Substitutions in a minibinder against a Vairimorpha translation initiation factor 5a-like protein

The starting design was a 93-residue helical minibinder that laid its first helix across strands, loops and a helix of the target, a translation initiation factor 5a-like protein from Vairimorpha. Structures and binding changes were all computed by a model, not measured in the lab.

Target sequence: MAKFVQFNHEEVPRKLLKSGQYIKIDENGSSKYSKIDKIDSVKTGKHGSAKTIVESKDIPNNATRFVTLTTDDTAVVVKMVKVTTKLIDFVDGSIITIKDENNNFIEFYVDTEMSEQDKEKIQDTLDAYPDCEEFDFVFRALPGYYKVDSIKPARNL

Starting design: SLEEGLSPEERERLREYERLRDSLEYRHERQYQNYIKRRKSRRNLRKVEKAGDDSPDARRQIRHYKNEIYMYSNMIGGYAREIERLRALIAAL

Structure prediction before any mutation:
């Protein structure tokens, strides 16, 4: 897990949930994350009592999930963290080396956390620019999940 | 001059800071260059391996690049330890 990224989890009342938010699902002693696609409010009977039905997609497998929330229920929402950094190396298709703003080199493991398509995008970019020393690297993170937004040769060459 | 208002003890501390800072910057640059060299060696290794050539010359090239990658990795680790030590010395001033 990349320790240089801090994730903020927040309990959000069911009535304040919005499409596009990421919710944490605790399942069998482990945590999964799911992106809300659709939220429906359904009233039961004439008394105004309501249910919130959350339709979401699990990350990374895109499995559809339905979560029913009632009364004072909350969901744990996490914001995806966008990281803008410099990539120095990509080792054995699984270890990323970045350089932070203080010239520290940080290595972190990406195995199941990153798709093979994104890993290939990184490797192909490094192979296409063999004389480039560092790359502008933007990715988004959740606990256990990395999505590459862009990788490009840095302009300071 | 900034040194004009400093005690002898303060001047010595400033000189030590500047010496440590310069050494730290040198070690950072050396470490950076070894990351770059290792990446180039890895790229060359991948090219030779992808070619699928089983000749003695190809096997020698593979061994050569693997040795370079090992050497650069050791140097990166050595510089990391020196950088950590230098940062601790600077923080203690």
């Amino acid at each position: 897990m990349a320790k240089f990224v801090q994730f903020n989890h927040e309990e959000v009342p069911r009535k304040l949930l919005k499409s596009g938010q990421y919710i944490k699902i605790d399942e069998n002693g482990s945590s999964k994350y799911s992106k809300i696609d659709k939220i429906d409010s359904v009233k039961t009977g004439k008394h105004g009592s309501a249910k919130t039905i959350v339709e979401s997609k699990d990350i990374p497998n895109n499995a559809t999930r339905f979560v029913t929330l009632t009364t004072d229920d909350t969901a744990v929402v996490v914001k995806m963290v966008k990281v803008t950094t410099k990539l120095i190396d990509f080792v054995d298709g699984s270890i990323i080396t970045i350089k932070d703003e203080n010239n520290n080199f940080i290595e972190f493991y990406v195995d199941t956390e990153m798709s093979e398509q994104d890993k290939e995008k990184i490797q192909d970019t490094l192979d296409a620019y063999p004389d480039c020393e560092e790359f502008d690297f933007v990715f988004r993170a959740l606990p256990g999940y990395y999505k590459v937004d862009s990788i490009k040769p840095a302009r300071n060459l | 001059s900034l040194e004009e208002g400093l005690s002898p003890e303060e001047r010595e501390r400033l000189r030590e800071y500047e010496r440590l800072r310069d050494s730290l910057e040198y070690r950072h640059e050396r470490q950076y260059q070894n990351y770059i060299k290792r990446r180039k060696s890895r790229r060359n290794l991948r090219k030779v391996e992808k070619a699928g050539d089983d000749s003695p010359d190809a096997r020698r090239q593979i061994r050569h690049y693997k040795n370079e990658i090992y050497m650069y990795s050791n140097m990166i680790g050595g510089y990391a330890r020196e950088i950590e030590r230098l940062r601790a010395l600077i923080a203690a001033l």

Binder residues Gln31, Tyr32 and Tyr35 gathered around target Phe105. Further along the helix, binder Arg38, Arg39, Arg42, Arg43 and Arg46 faced an acidic surface including target Asp89, Glu107, Asp127 and Glu133. The binder's second helix reached target Asn104 through Arg87. Each variant was made from, and compared with, the running best, initially this design. Substitutions always refer to the binder.

Arg39Tyr replaced an arginine that hydrogen-bonded to the backbone of target Ile88, Cys132 and Glu133 and packed against Asp89, Leu126 and Glu133. The variant ranked worse and could not be placed reliably on the target. Tyrosine probably could not reproduce the spread of hydrogen bonds a guanidinium group offers.

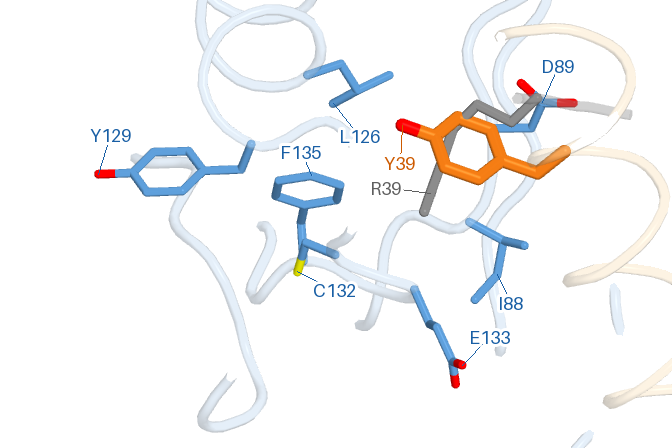
Arg39Tyr near target Ile88, Cys132 and Glu133, with the old side chain gray, the new one orange and target residues blue. Each close-up shows one of several predicted models, with close polar atoms joined by dashes; the text follows the consensus of the predictions, so the two can differ.

Arg39Asn put a short amide in place of the same backbone-bonding arginine. Predicted affinity was lower. Asparagine retained contact with target Ile88 and Asp89 but lost Leu126, Cys132 and Glu133, suggesting that it was too short to span the site.

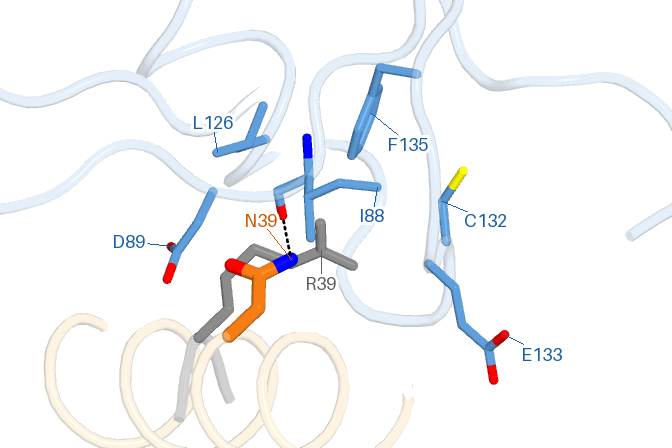
Arg39Asn with target Ile88, Asp89, Cys132 and Glu133.

Tyr32Glu+Tyr35Phe+Arg38Asp+Lys40Phe came next. Both tyrosines had packed on target Phe105, with Tyr32 hydrogen-bonding to Glu133 and Glu134 and Tyr35 to Glu107. Binder Arg38 had paired with target Asp89 and Glu107, while Lys40 grazed Pro130. A large predicted loss followed, with no dependable binding mode. The new carboxylates may have been repelled by the acidic surface, though no single substitution could be blamed.

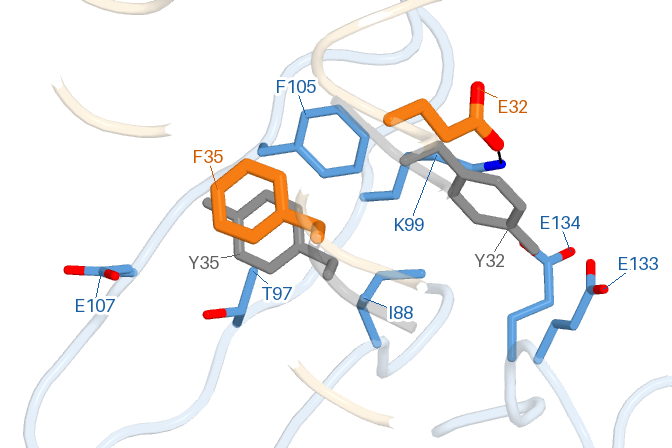
Tyr32Glu and Tyr35Phe with target Phe105, Glu107, Glu133 and Glu134.

Tyr35Lys removed a ring that lay against target Ile88, Thr97 and Phe105 and hydrogen-bonded to Glu107. The ranking was about the same. Lysine still touched target Phe105 and formed a salt bridge with Glu107, which binder Arg38 released. The new pairing may have offset the reduced packing.

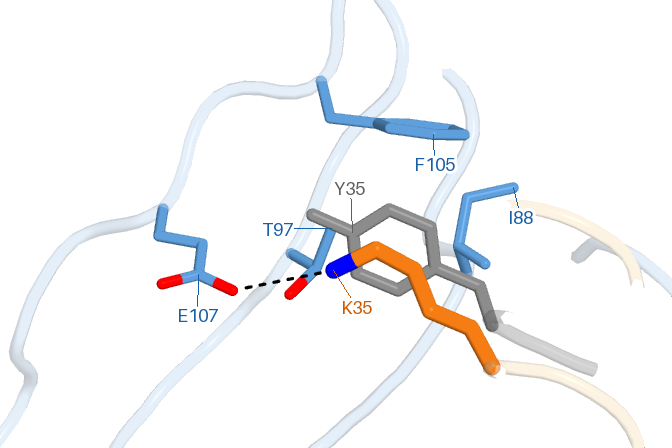
Tyr35Lys with target Ile88, Thr97, Phe105 and Glu107.

Arg39Trp exchanged the arginine bridging the target backbone at Ile88, Cys132 and Glu133 for an indole. It was predicted to diminish binding greatly, and the model found no convincing pose. Like tyrosine and asparagine, tryptophan presumably lacked arginine's combination of reach, charge and hydrogen-bond donors.

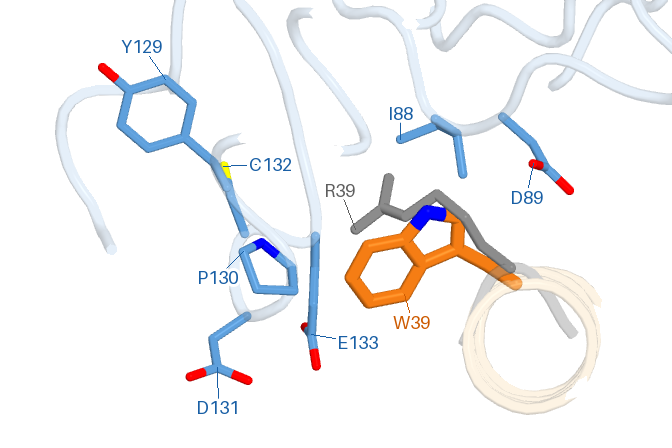
Arg39Trp with target Ile88, Asp89, Cys132 and Glu133.

Lys40Thr shortened a side chain that only brushed target Pro130. Predicted affinity was essentially unchanged. Threonine made no persistent contact, consistent with a position at the rim of the interface.

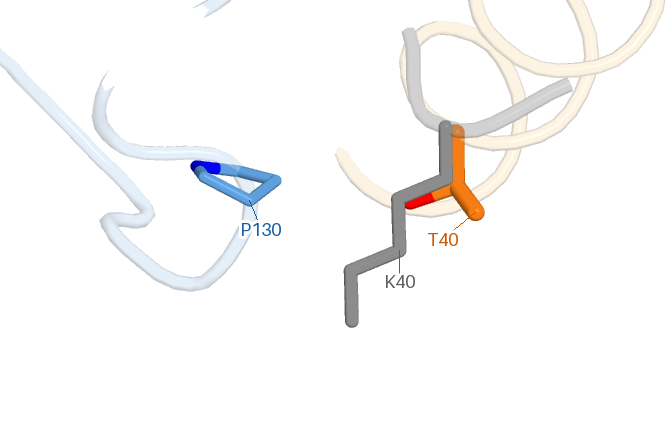
Lys40Thr beside target Pro130.

Tyr32Leu replaced the tyrosine that packed on target Phe105 and Glu133 and hydrogen-bonded to Glu133 and Glu134. This variant ranked better and became the running best. Leucine nestled against target Ile88 and Phe105, while binder Gln33 picked up a hydrogen bond to target Glu133. A compact aliphatic side chain apparently suited this hydrophobic patch well enough to outweigh the lost hydrogen bonds and the closer approach of binder Glu29 to the like-charged target Glu133.

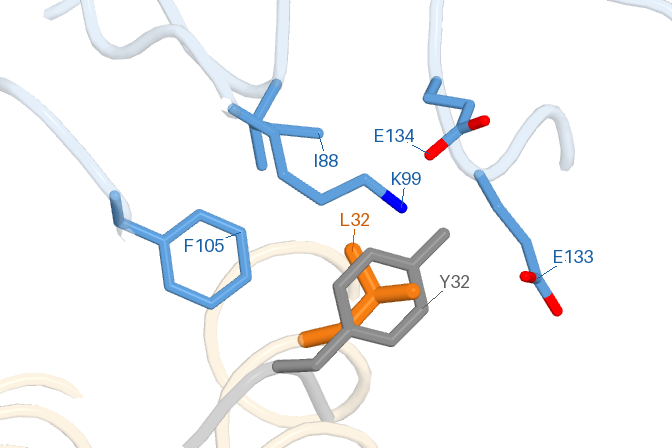
Tyr32Leu with target Ile88, Phe105, Glu133 and Glu134.

Arg46Asn, made on this Leu32 design, altered an arginine that formed a salt bridge with target Asp127. It ranked about level with the running best. Asparagine had no lasting partner, so this peripheral ion pair seemed dispensable, perhaps because it was exposed to solvent.

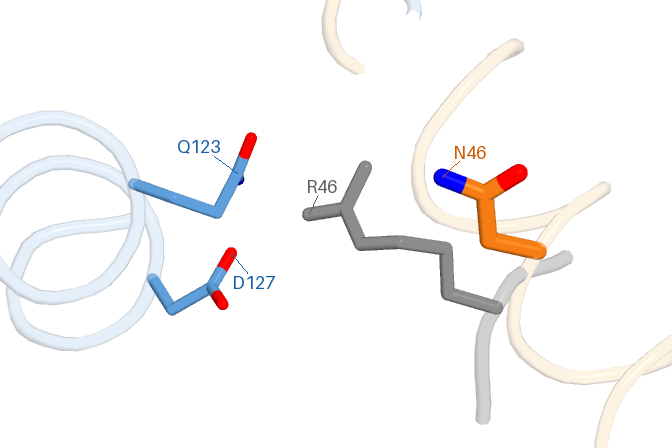
Arg46Asn with target Gln123 and Asp127.

Pro8Gly changed a residue early in the first helix that had no regular contact with the target. No appreciable change in binding was predicted. Glycine likewise stayed clear of the interface.

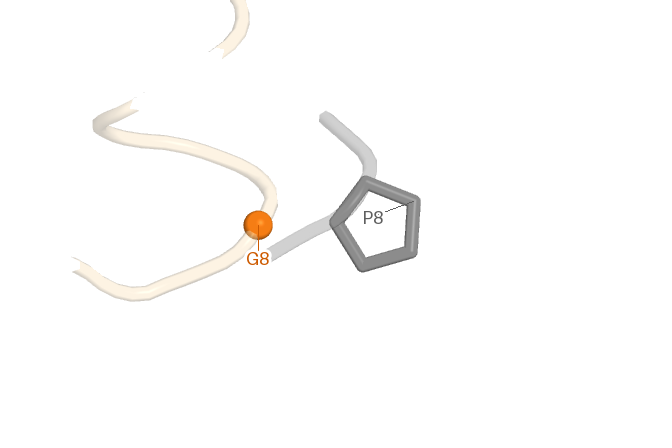
Pro8Gly, with no target residue near enough to be drawn.

Lys40Arg modified a lysine that now packed against target Asp131 and formed a salt bridge with it. Predicted affinity held steady. Arginine hydrogen-bonded to the backbone of target Pro130 instead, apparently an even trade.

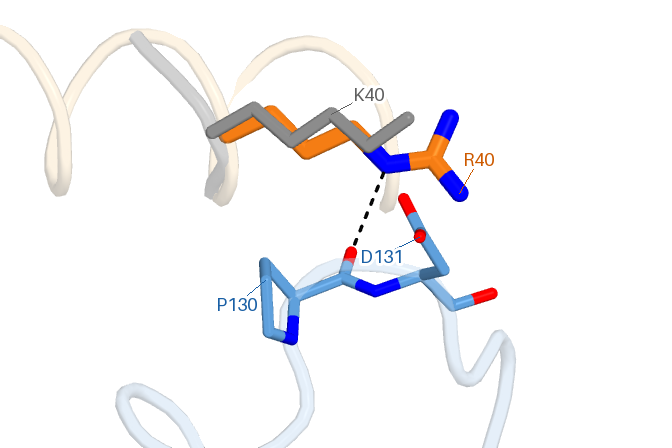
Lys40Arg with target Pro130 and Asp131.

Tyr35Arg replaced the ring resting at this stage on target Ile88, Asp89, Thr97 and Phe105. The variant ranked much as the running best did. Arginine gave up the hydrophobic contacts but formed salt bridges with target Asp89 and Glu107. As with lysine, charge pairing seemed to compensate for lost packing.

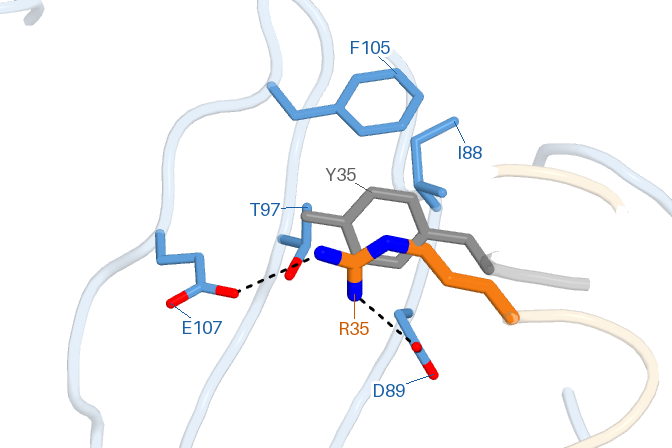
Tyr35Arg with target Ile88, Asp89, Phe105 and Glu107.

Arg43Tyr changed an arginine that hydrogen-bonded to the backbone of target Asp127 and packed on Asp127 and Pro130. The predicted effect was neutral. The ring kept the packing without the hydrogen bond, which therefore probably mattered little.

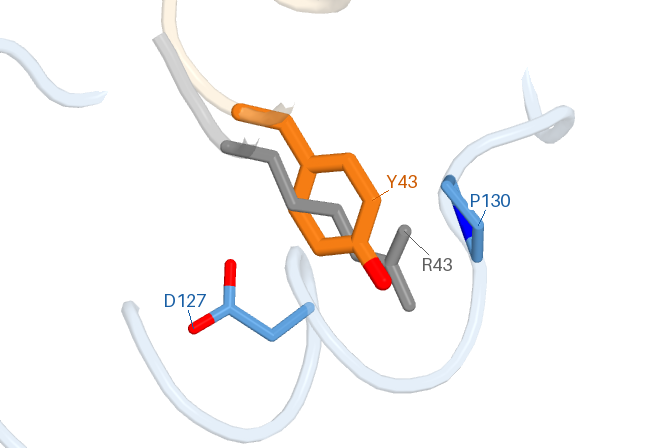
Arg43Tyr with target Asp127 and Pro130.

Arg43Thr put a small side chain in place of that same arginine over target Asp127 and Pro130. The ranking hardly moved. Threonine only skimmed target Asp127, suggesting that even the packing here was optional.

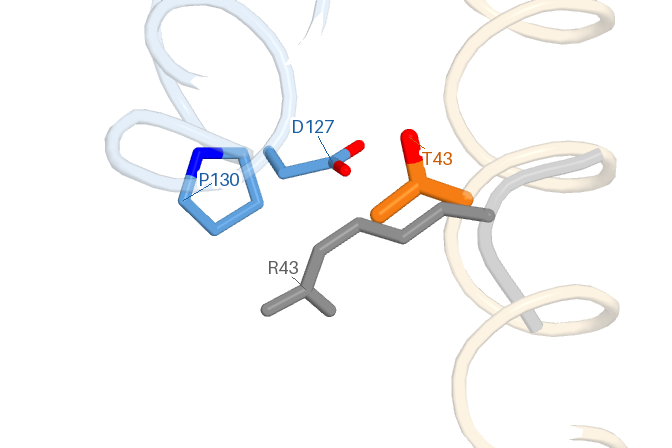
Arg43Thr with target Asp127 and Pro130.

Ile36Val trimmed a methylene group from a residue lying against target Glu133. It was expected to enhance affinity and was carried forward with Leu32. Valine touched target Asp131 as well as Glu133, while binder Gln33 lost its hydrogen bond to the latter. The smaller side chain may have let the helix settle against this loop, although the contacts did not clearly explain the gain.

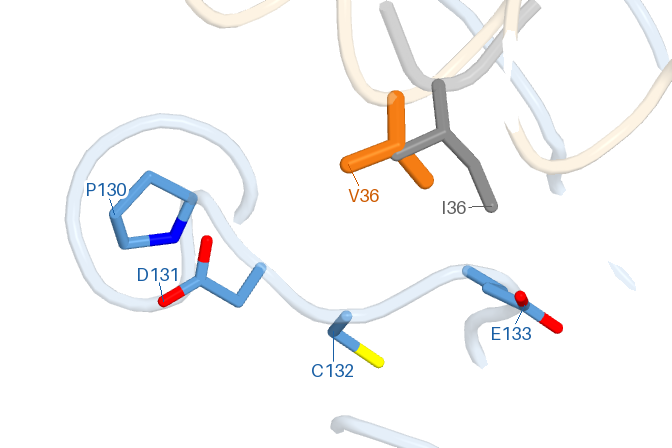
Ile36Val beside target Pro130, Asp131, Cys132 and Glu133.

His28Glu+Arg38Glu+Arg42Leu+Arg43Lys altered residues along the first helix. His28 had packed on target Asn103, Arg38 had paired with Asp89, Arg42 had rested on Val91, and Arg43 had contacted Asp127 and Pro130. Predicted affinity was far lower, and the placement of the binder became uncertain. Charge reversal opposite target Asp89 was a plausible cause, but was never tested alone.

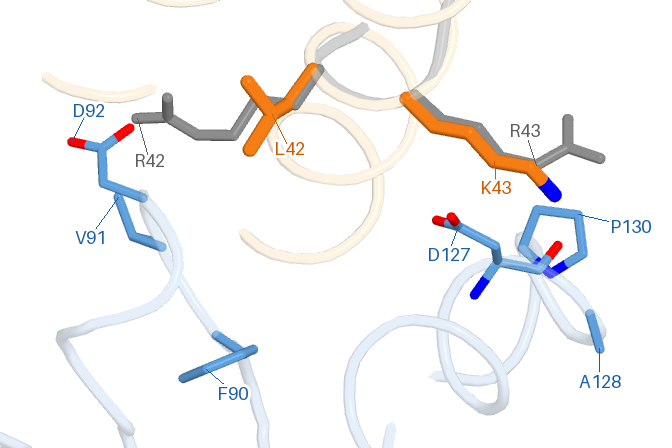
Arg43Lys and Arg42Leu, overlaid on the running best's pose, with target Val91, Asp127 and Pro130.

His28Gln replaced the imidazole leaning on target Asn103. It ranked on a par with the running best. Glutamine made only glancing contact with target Asn102 and Asn103, apparently adding little.

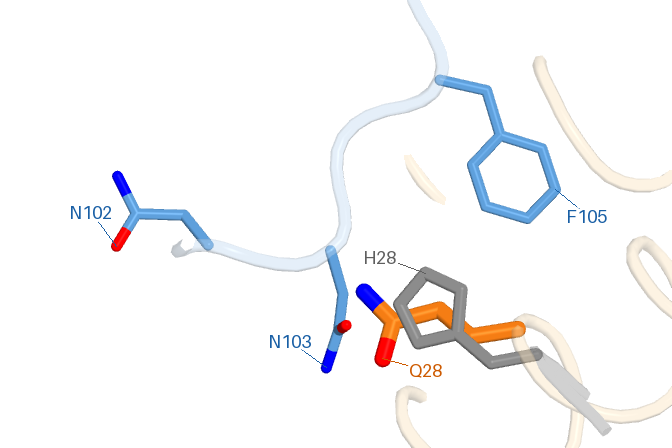
His28Gln with target Asn102, Asn103 and Phe105.

Gln33Lys placed a positive charge where glutamine had only lightly touched target Glu133. Neither gain nor loss was predicted. Lysine did form a salt bridge with that glutamate, but the cost of displacing water may have cancelled the attraction.

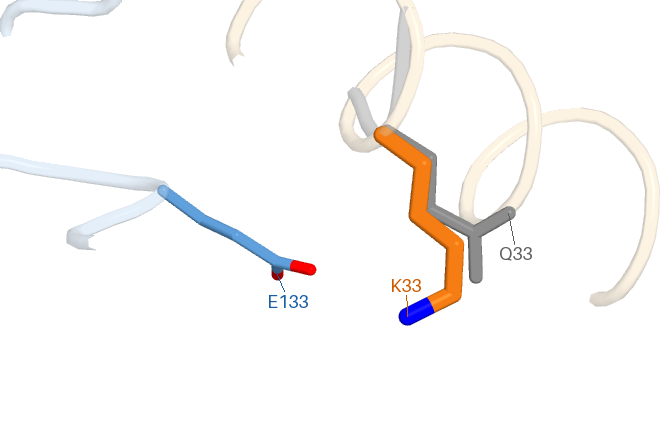
Gln33Lys beside target Glu133.

His28Gln+Arg43Phe+Pro56Gly+Arg87Asn spanned both binder helices. His28 had packed on target Asn103, and Arg43 had contacted Asp127 and Pro130. Pro56 lay off the interface, while Arg87 hydrogen-bonded to target Asn104 and the backbone of Asn102 and Asn103. The combination was predicted to boost binding and became the running best. Binder Gln28 now hydrogen-bonded to all of those asparagines, whereas Asn87 kept only target Asn104. Binder Phe43 packed on target Asp127 and Pro130, and Gly56 remained remote. Shortening residue 87 may have made room for glutamine, but His28Gln alone had been neutral and no substitution could be credited individually.

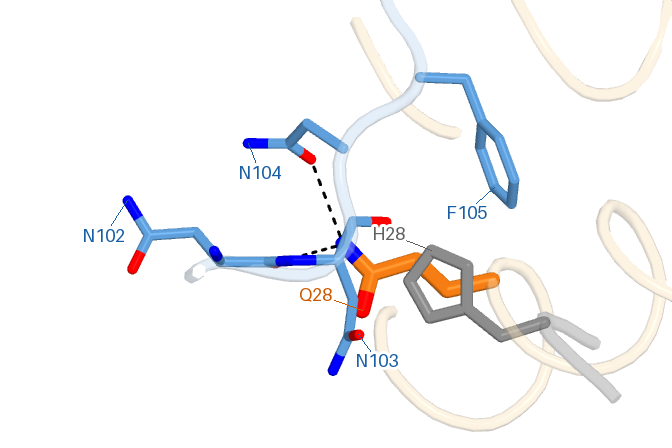
His28Gln with target Asn102, Asn103, Asn104 and Phe105.

This design, carrying His28Gln+Tyr32Leu+Ile36Val+Arg43Phe+Pro56Gly+Arg87Asn, was the best overall. It ranked far better than the start, and its interface was predicted with confidence.

Final design: SLEEGLSPEERERLREYERLRDSLEYRQERQLQNYVKRRKSRFNLRKVEKAGDDSGDARRQIRHYKNEIYMYSNMIGGYAREIERLNALIAAL

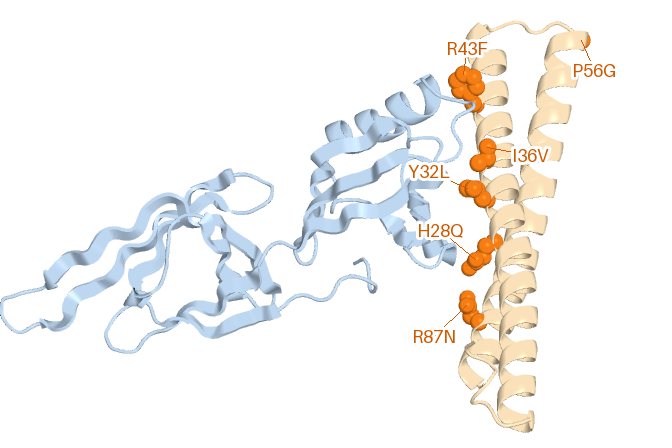
The whole final complex, with the target pale blue, the binder pale orange and side chains that differ from the start as orange spheres.

Overall, the predictions favored a helix anchored by Arg39, which tied together the target backbone at Ile88, Cys132 and Glu133. They preferred leucine to tyrosine at binder position 32, against target Ile88 and Phe105, and valine to isoleucine at position 36, beside target Glu133. Binder position 35 accepted either tyrosine or a long cation able to reach target Glu107. Binder Gln28 and Asn87 suited the target's Asn102 to Asn104 stretch, though the evidence came only from a combined variant. Binder positions 33, 40, 43 and 46 tolerated change, and an added salt bridge did not by itself raise predicted affinity. The predictions argued against replacing Arg39 and, less certainly, against introducing acidic residues on the binding face, particularly at binder position 38 opposite target Asp89.